The target is a PAAR domain-containing protein from Burkholderiales, possibly a single domain of it: MNRSICCDGDATSHGGRVIKVSGSMTIDGRRNARLGDWVSCPEHGDNQIVEACEMLDEDVPVVLHQCKTACGSFVTATGNLTSTE

The starting design is a minibinder of 94 residues: VAKKGGERKTMKEINDIFAEELGKYNWSSIGSGELRRAFANLKKLVLDFVEQGYYPRAVFQVLLAAIEKLYAKDPVARRRAKRMLREMARELLQ

Predicted complex (target, then binder):
Amino acid sequence: MNRSICCDGDATSHGGRVIKVSGSMTIDGRRNARLGDWVSCPEHGDNQIVEACEMLDEDVPVVLHQCKTACGSFVTATGNLTSTE
Amino acid sequence: VAKKGGERKTMKEINDIFAEELGKYNWSSIGSGELRRAFANLKKLVLDFVEQGYYPRAVFQVLLAAIEKLYAKDPVARRRAKRMLREMARELLQ
């Protein structure tokens, strides 16, 4: 599967959002998420992303599309490579 | 950028490789010959990362971040480099 890097504001499968990110890179105006960053959840309250890939961002694994959160949701990356200035 | 195993580069290392290549061209005044060379060389870098196991969309996201950072204060260069990125992504992600 071709997976995008998740960023601040990306949706979760429980209707939540990525809300607190610690990534070092800004991608199309949004900072990337890393392992342990936070999501909101209408059903379960704020909780952390617990899955990530092997790619590191300052020694912390990077979160990709479909990575799981503690409450059982998964994040949905909306990366857009077609934006124009 | 994600890799499915084996030895891996950090996001910063990949970003720096793209920034080095991008900086070889004068994007604000780039002509068709120089643009063809830039496209070919950046495409080679993207394909090399994909062959190493990085996800193509993540590689393009790092390239986009490199363009935005390198040309934050040069909107003409930024726009032209981003146009090249969109053309390449259209070719390789279809």

The site is built from target loops. Its nonpolar center includes Ile5, Met25, Ile27 and Met55, with Leu81 nearby, while Asn2, Ser4 and Asp28 offer polar groups. The binder lays its third helix across this surface, and Met11 of its first helix adds packing and a backbone hydrogen bond to target Leu56. All structures and changes in binding described here are computed, and none is confirmed by measurement.

## Round 1: Leu93

Applied to this binder, phenylalanine in place of Leu93 is predicted to be detrimental to binding. The leucine, in the fourth helix, only grazes target Asn2 and Leu81. The ring packs against Leu81, but binder Tyr55 loses target Met1 and Asn2, and binder Arg8 stops packing against target Glu54. The local gain seems to cost fit elsewhere.

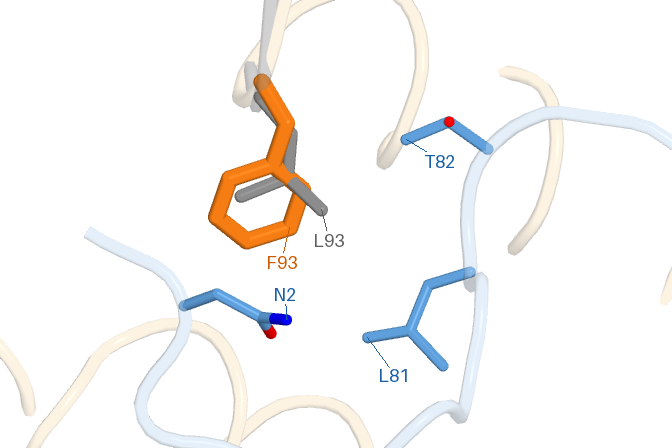
Phenylalanine (orange) in place of Leu93 (gray), with target Asn2, Leu81 and Thr82 in blue. These views use one predicted model apiece and draw its polar contacts as dashes; the description keeps to bonds found in a majority of the models.

## Round 2: Lys9 and Ala65

With arginine in place of Lys9 and glutamine in place of Ala65, the binder's hold is expected to loosen. Arg9, in a loop, gains a backbone hydrogen bond to target Leu56, and Gln65 rests on target Met25 as the alanine does. Although other contacts form, binder Tyr55, Pro56 and Arg57 each lose an interaction with target Asn2. Neither mutation can be blamed separately.

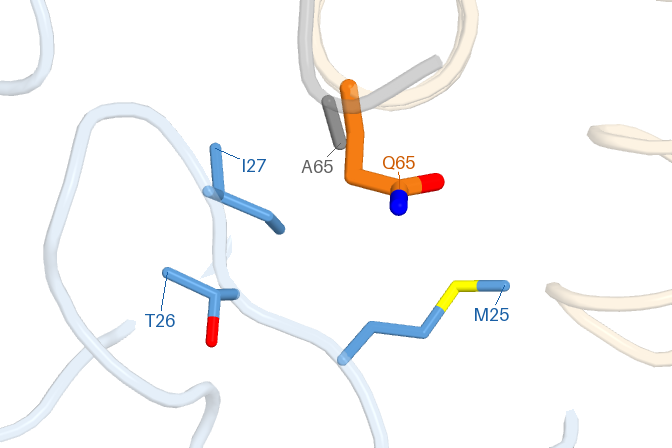
Glutamine in place of Ala65, with target Met25, Thr26 and Ile27.

## Round 3: Ala65

Taken on its own, leucine in place of Ala65 appears in the model to disfavor binding strongly. The alanine's methyl group sits against target Met25, whereas the leucine variant cannot be placed reliably on the target. The third helix may lie too close here to admit a bulky, branched side chain.

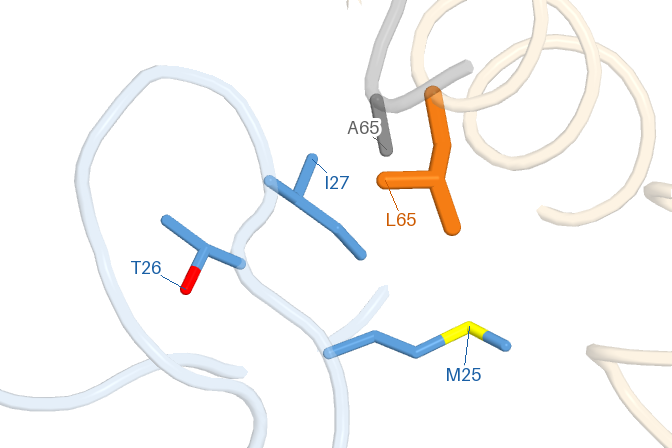
Leucine in place of Ala65, with target Met25, Thr26 and Ile27.

## Round 4: Gln61

Benchmarked against the running best, still the starting design, the variant with methionine in place of Gln61 ranks lower for predicted binding. Both side chains reach from the third helix to target Ser4, Ile5 and Ile27, but only the glutamine amide hydrogen-bonds to the Ile5 backbone. Losing that bond, along with several contacts to target Asn2, probably explains the decline.

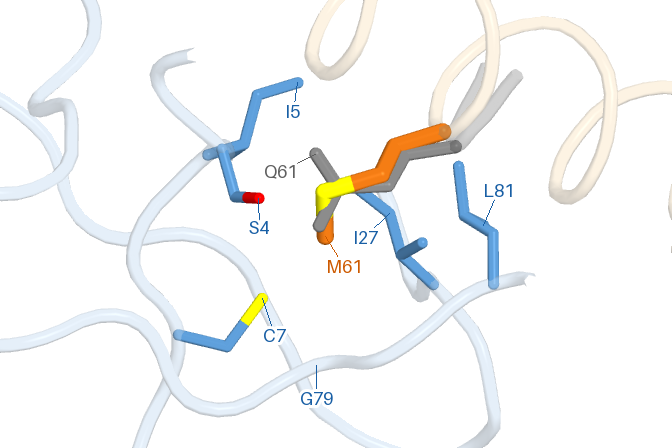
Methionine in place of Gln61, with target residues including Ser4, Ile5 and Ile27.

## Round 5: Ala65

Glutamate in place of Ala65 is predicted to be highly detrimental to binding. As with leucine, the snug contact with target Met25 gives way to an uncertain binding geometry. That charged and nonpolar replacements both fare badly suggests a limit on size, though charge may add to the cost.

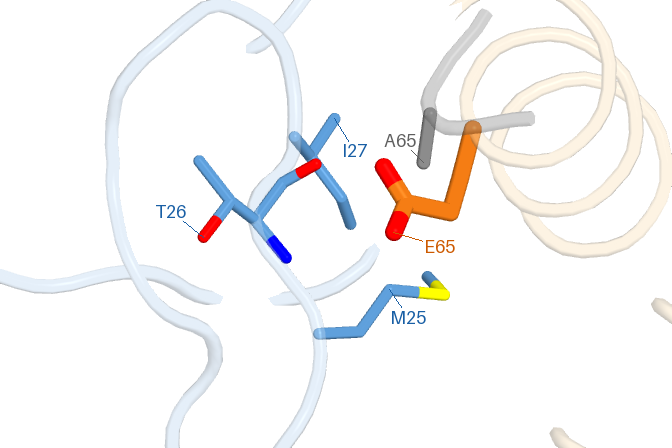
Glutamate in place of Ala65, with target Met25, Thr26 and Ile27.

## Round 6: Val62

Provided phenylalanine stands in place of Val62, the binder's hold is expected to loosen. This third-helix valine touches target Met25, and the ring extends the contact to Ile5 and Met55. However, binder Met11, Asn15 and Pro56 lose their packing against target Asn32, Met25 and Asn2, respectively. The ring may be large enough to push neighboring parts of the interface apart.

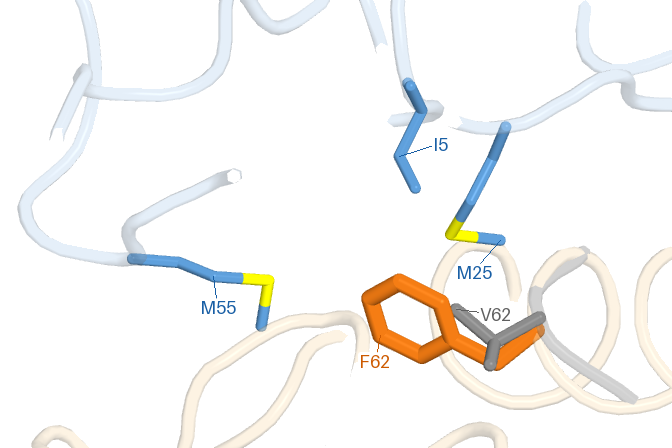
Phenylalanine in place of binder Val62, with target Ile5, Met25 and Met55.

## Round 7: Arg78

By itself, alanine in place of Arg78 appears to disfavor binding in the prediction. Neither residue at this fourth-helix position keeps a stable contact with the target, so the contacts do not explain the result. The starting design remains the running best.

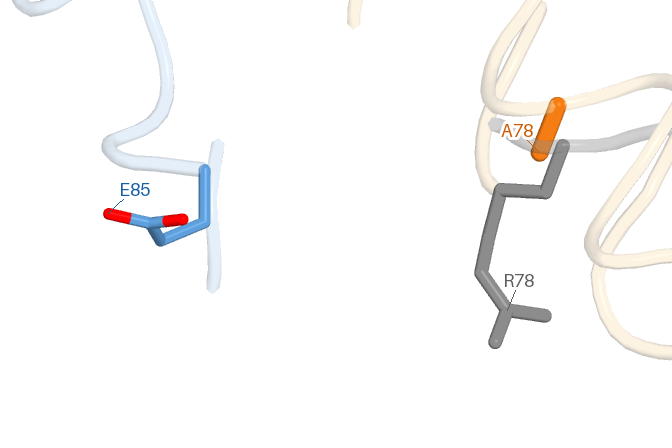
Alanine in place of Arg78, with target Glu85.

## Round 8: Arg57 and Phe60

Against the running best, the variant with serine in place of Arg57 and leucine in place of Phe60 ranks higher for predicted binding. Both positions lie in the third helix. Arg57 engages only target Asn2. Serine keeps the backbone hydrogen bond to that residue and adds bonds to target Asn2 and Ser4 and to the backbone of Arg3 and Ser4.

Leu60 preserves the packing against target Leu81, which binder Gln61 now also reaches. A short hydroxyl side chain suits exposed backbone and plausibly contributes, but the two mutations are not tested apart. Both are carried forward.

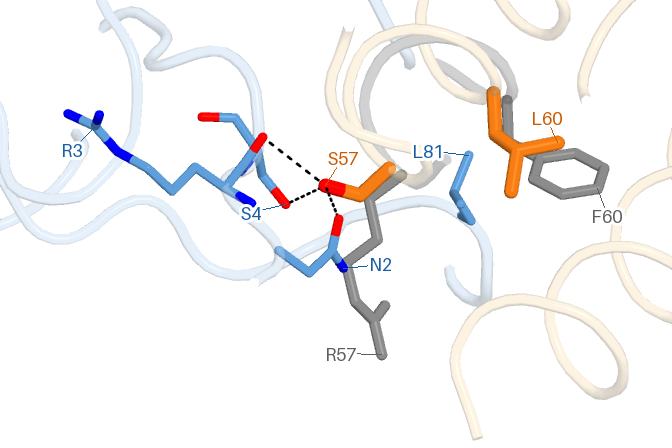
Serine in place of Arg57 and leucine in place of Phe60, with target Asn2, Arg3, Ser4 and Leu81.

## Round 9: Leu85

Applied to the new running best, tyrosine in place of Leu85 is predicted to harm binding. From the fourth helix, either side chain merely brushes target Leu81. Meanwhile binder Leu60 loses its packing there, and binder Tyr55 and Ser57 each lose an interaction with target Asn2. The extra bulk seems to disturb existing contacts without supplying its own.

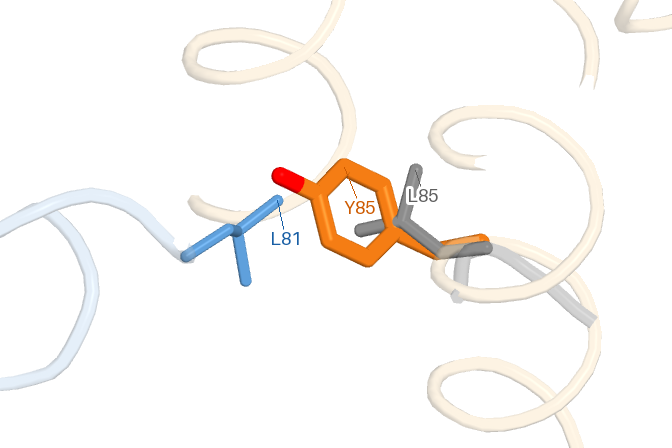
Tyrosine in place of Leu85, with target Leu81.

## Round 10: Val62

With isoleucine in place of Val62, the binder's hold is expected to tighten greatly. In the running best, valine only skims target Ile5, Met25 and Met55, while isoleucine packs against all three. Binder Met11 loses target Asn32, but the wider losses seen with phenylalanine are absent. One added carbon apparently fills a nonpolar hollow that a ring overfills. The mutation is kept.

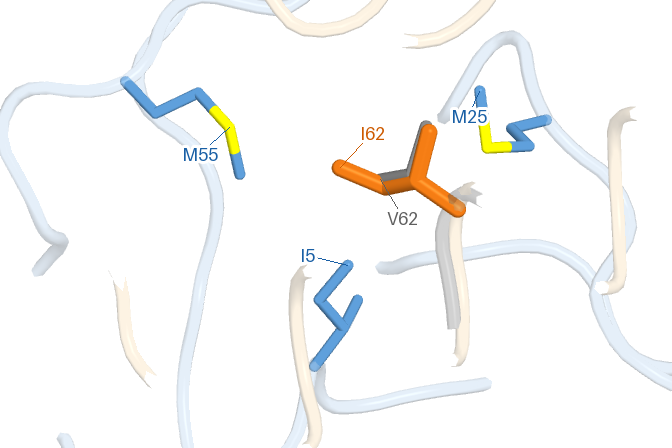
Isoleucine in place of binder Val62, with target Ile5, Met25 and Met55.

## Round 11: Tyr54

Taken alone, tryptophan in place of Tyr54 appears binding-neutral in the model. This loop position keeps its contact with target Met55 and adds target Glu54, while binder Leu64 slips from target Leu81. Either aromatic ring seems adequate, and the tyrosine stays.

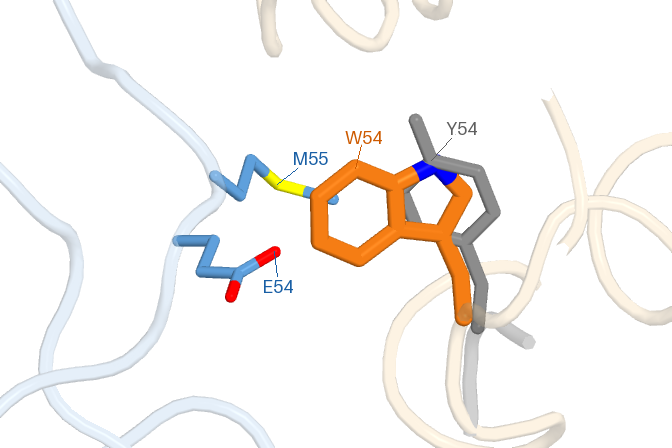
Tryptophan in place of Tyr54, with target Glu54 and Met55.

## Round 12: Glu68

Compared with the running best, the variant with arginine in place of Glu68 ranks far lower for predicted binding. The third-helix glutamate lies near the like charge of target Asp28, yet hydrogen-bonds to its backbone. Arginine trades that bond for a salt bridge with Asp28 and a hydrogen bond to target Ser83. These attractive contacts do not explain the drop, though the lost backbone bond may matter more than charge pairing.

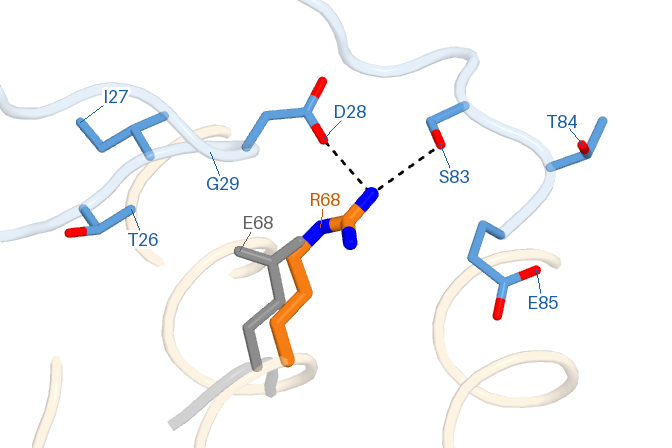
Arginine in place of Glu68, with target residues including Asp28 and Ser83.

## Round 13: Leu64

In this binder, phenylalanine in place of Leu64 is predicted to be detrimental to binding. Both side chains pack from the third helix against target Asp28 and Leu81. The contacts reveal no cause, although a flat, rigid ring may fit less well.

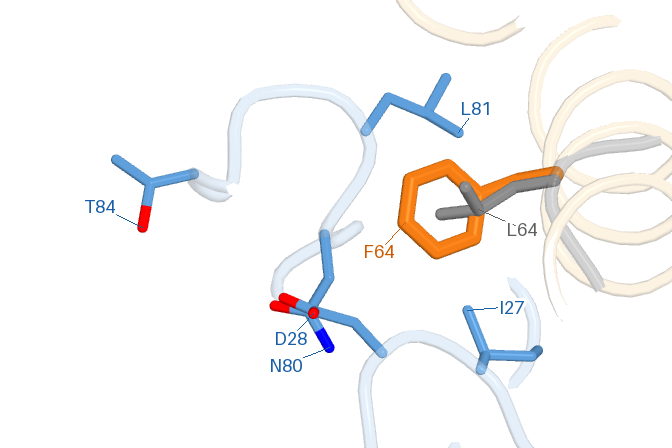
Phenylalanine in place of Leu64, with target residues including Asp28 and Leu81.

## Round 14: Leu93

With serine in place of Leu93, the binder's hold is expected to stay about the same. The faint contacts with target Asn2 and Leu81 disappear. Elsewhere, binder Arg8 gains a salt bridge to target Glu54, and binder Gln61 loses target Leu81. The leucine seems to contribute little, but it is retained.

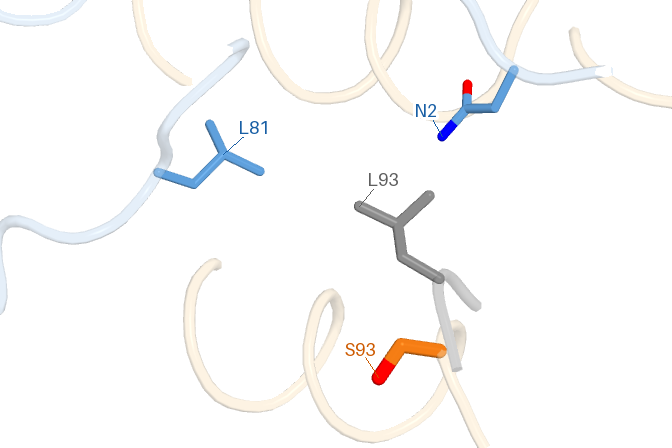
Serine in place of Leu93, with target Asn2 and Leu81.

## Round 15: Gln61

On its own, leucine in place of Gln61 appears in the prediction to disfavor binding strongly. Leucine keeps the packing against target Ser4, Ile5, Ile27 and Leu81 but cannot make the amide's hydrogen bonds to the Ile5 backbone and to Asn80. As with methionine, nonpolar contact seems a poor substitute for satisfying the target's polar groups.

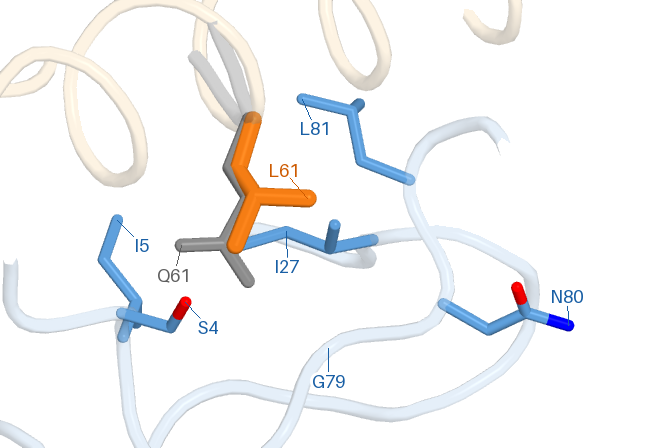
Leucine in place of Gln61, with target residues including Ser4, Ile5, Ile27 and Asn80.

## Round 16: Lys9

Benchmarked against the running best, the variant with phenylalanine in place of Lys9 ranks higher for predicted binding. Either loop residue makes only glancing contact with target Met55. Binder Arg79 newly packs against target Glu85, but nothing at the mutated position explains the gain. The mutation is carried forward.

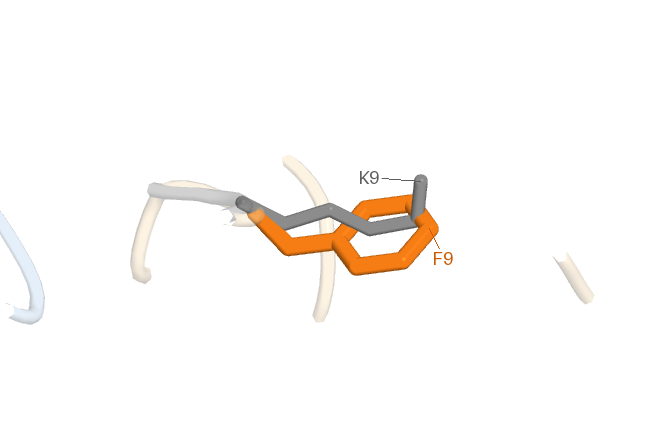
Phenylalanine in place of Lys9, with no target residue close enough to be drawn.

## Round 17: Arg8

Lysine in place of Arg8 is predicted to be neutral for binding. Both loop residues are positively charged and scarcely reach target Glu54. Binder Arg86 loses its salt bridge to target Glu85 at no evident cost. Arg8 is retained.

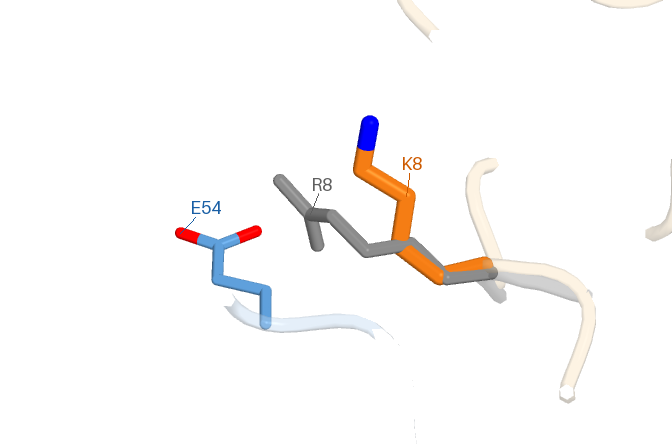
Lysine in place of Arg8, with target Glu54.

## The overall best design

The best design carries phenylalanine in place of Lys9, serine in place of Arg57, leucine in place of Phe60 and isoleucine in place of Val62. It ranks far above the start for predicted binding, and its interface is modelled with confidence.

Its sequence is: VAKKGGERFTMKEINDIFAEELGKYNWSSIGSGELRRAFANLKKLVLDFVEQGYYPSAVLQILLAAIEKLYAKDPVARRRAKRMLREMARELLQ

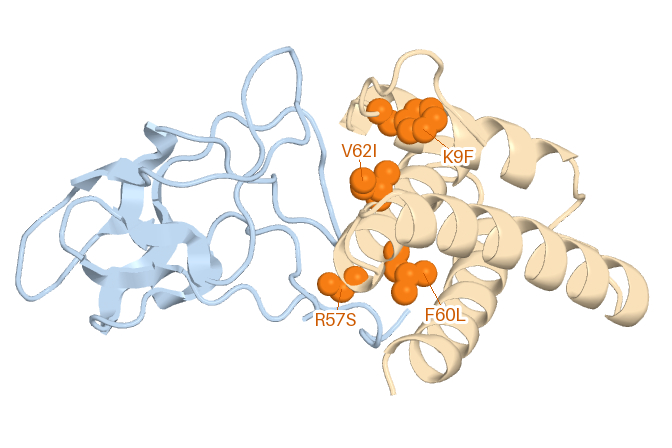
The whole final complex, with the target in pale blue, the binder in pale orange and the side chains that differ from the start as orange spheres.

## What the target asks of a binder

The predictions favor a closely fitted third helix that combines nonpolar packing with hydrogen bonds to the target's loop backbone. On the binder, they favor isoleucine at 62 against target Ile5, Met25 and Met55, a small alanine at 65, the glutamine amide at 61, leucine at 64 and glutamate at 68. Serine at 57 and leucine at 60 are favored as a pair, and phenylalanine at 9 for reasons that remain unclear.

Binder Met11 and Tyr55 flank this core, and fourth-helix Arg79, Arg83 and Arg86 meet target Glu85, though none of these is varied. Binder positions 8, 54 and 93 tolerate lysine, tryptophan and serine, respectively. The predictions disfavor larger residues at 65, nonpolar replacements at 61, arginine at 68, alanine at 78, and the aromatic rings tried at 62, 64, 85 and 93.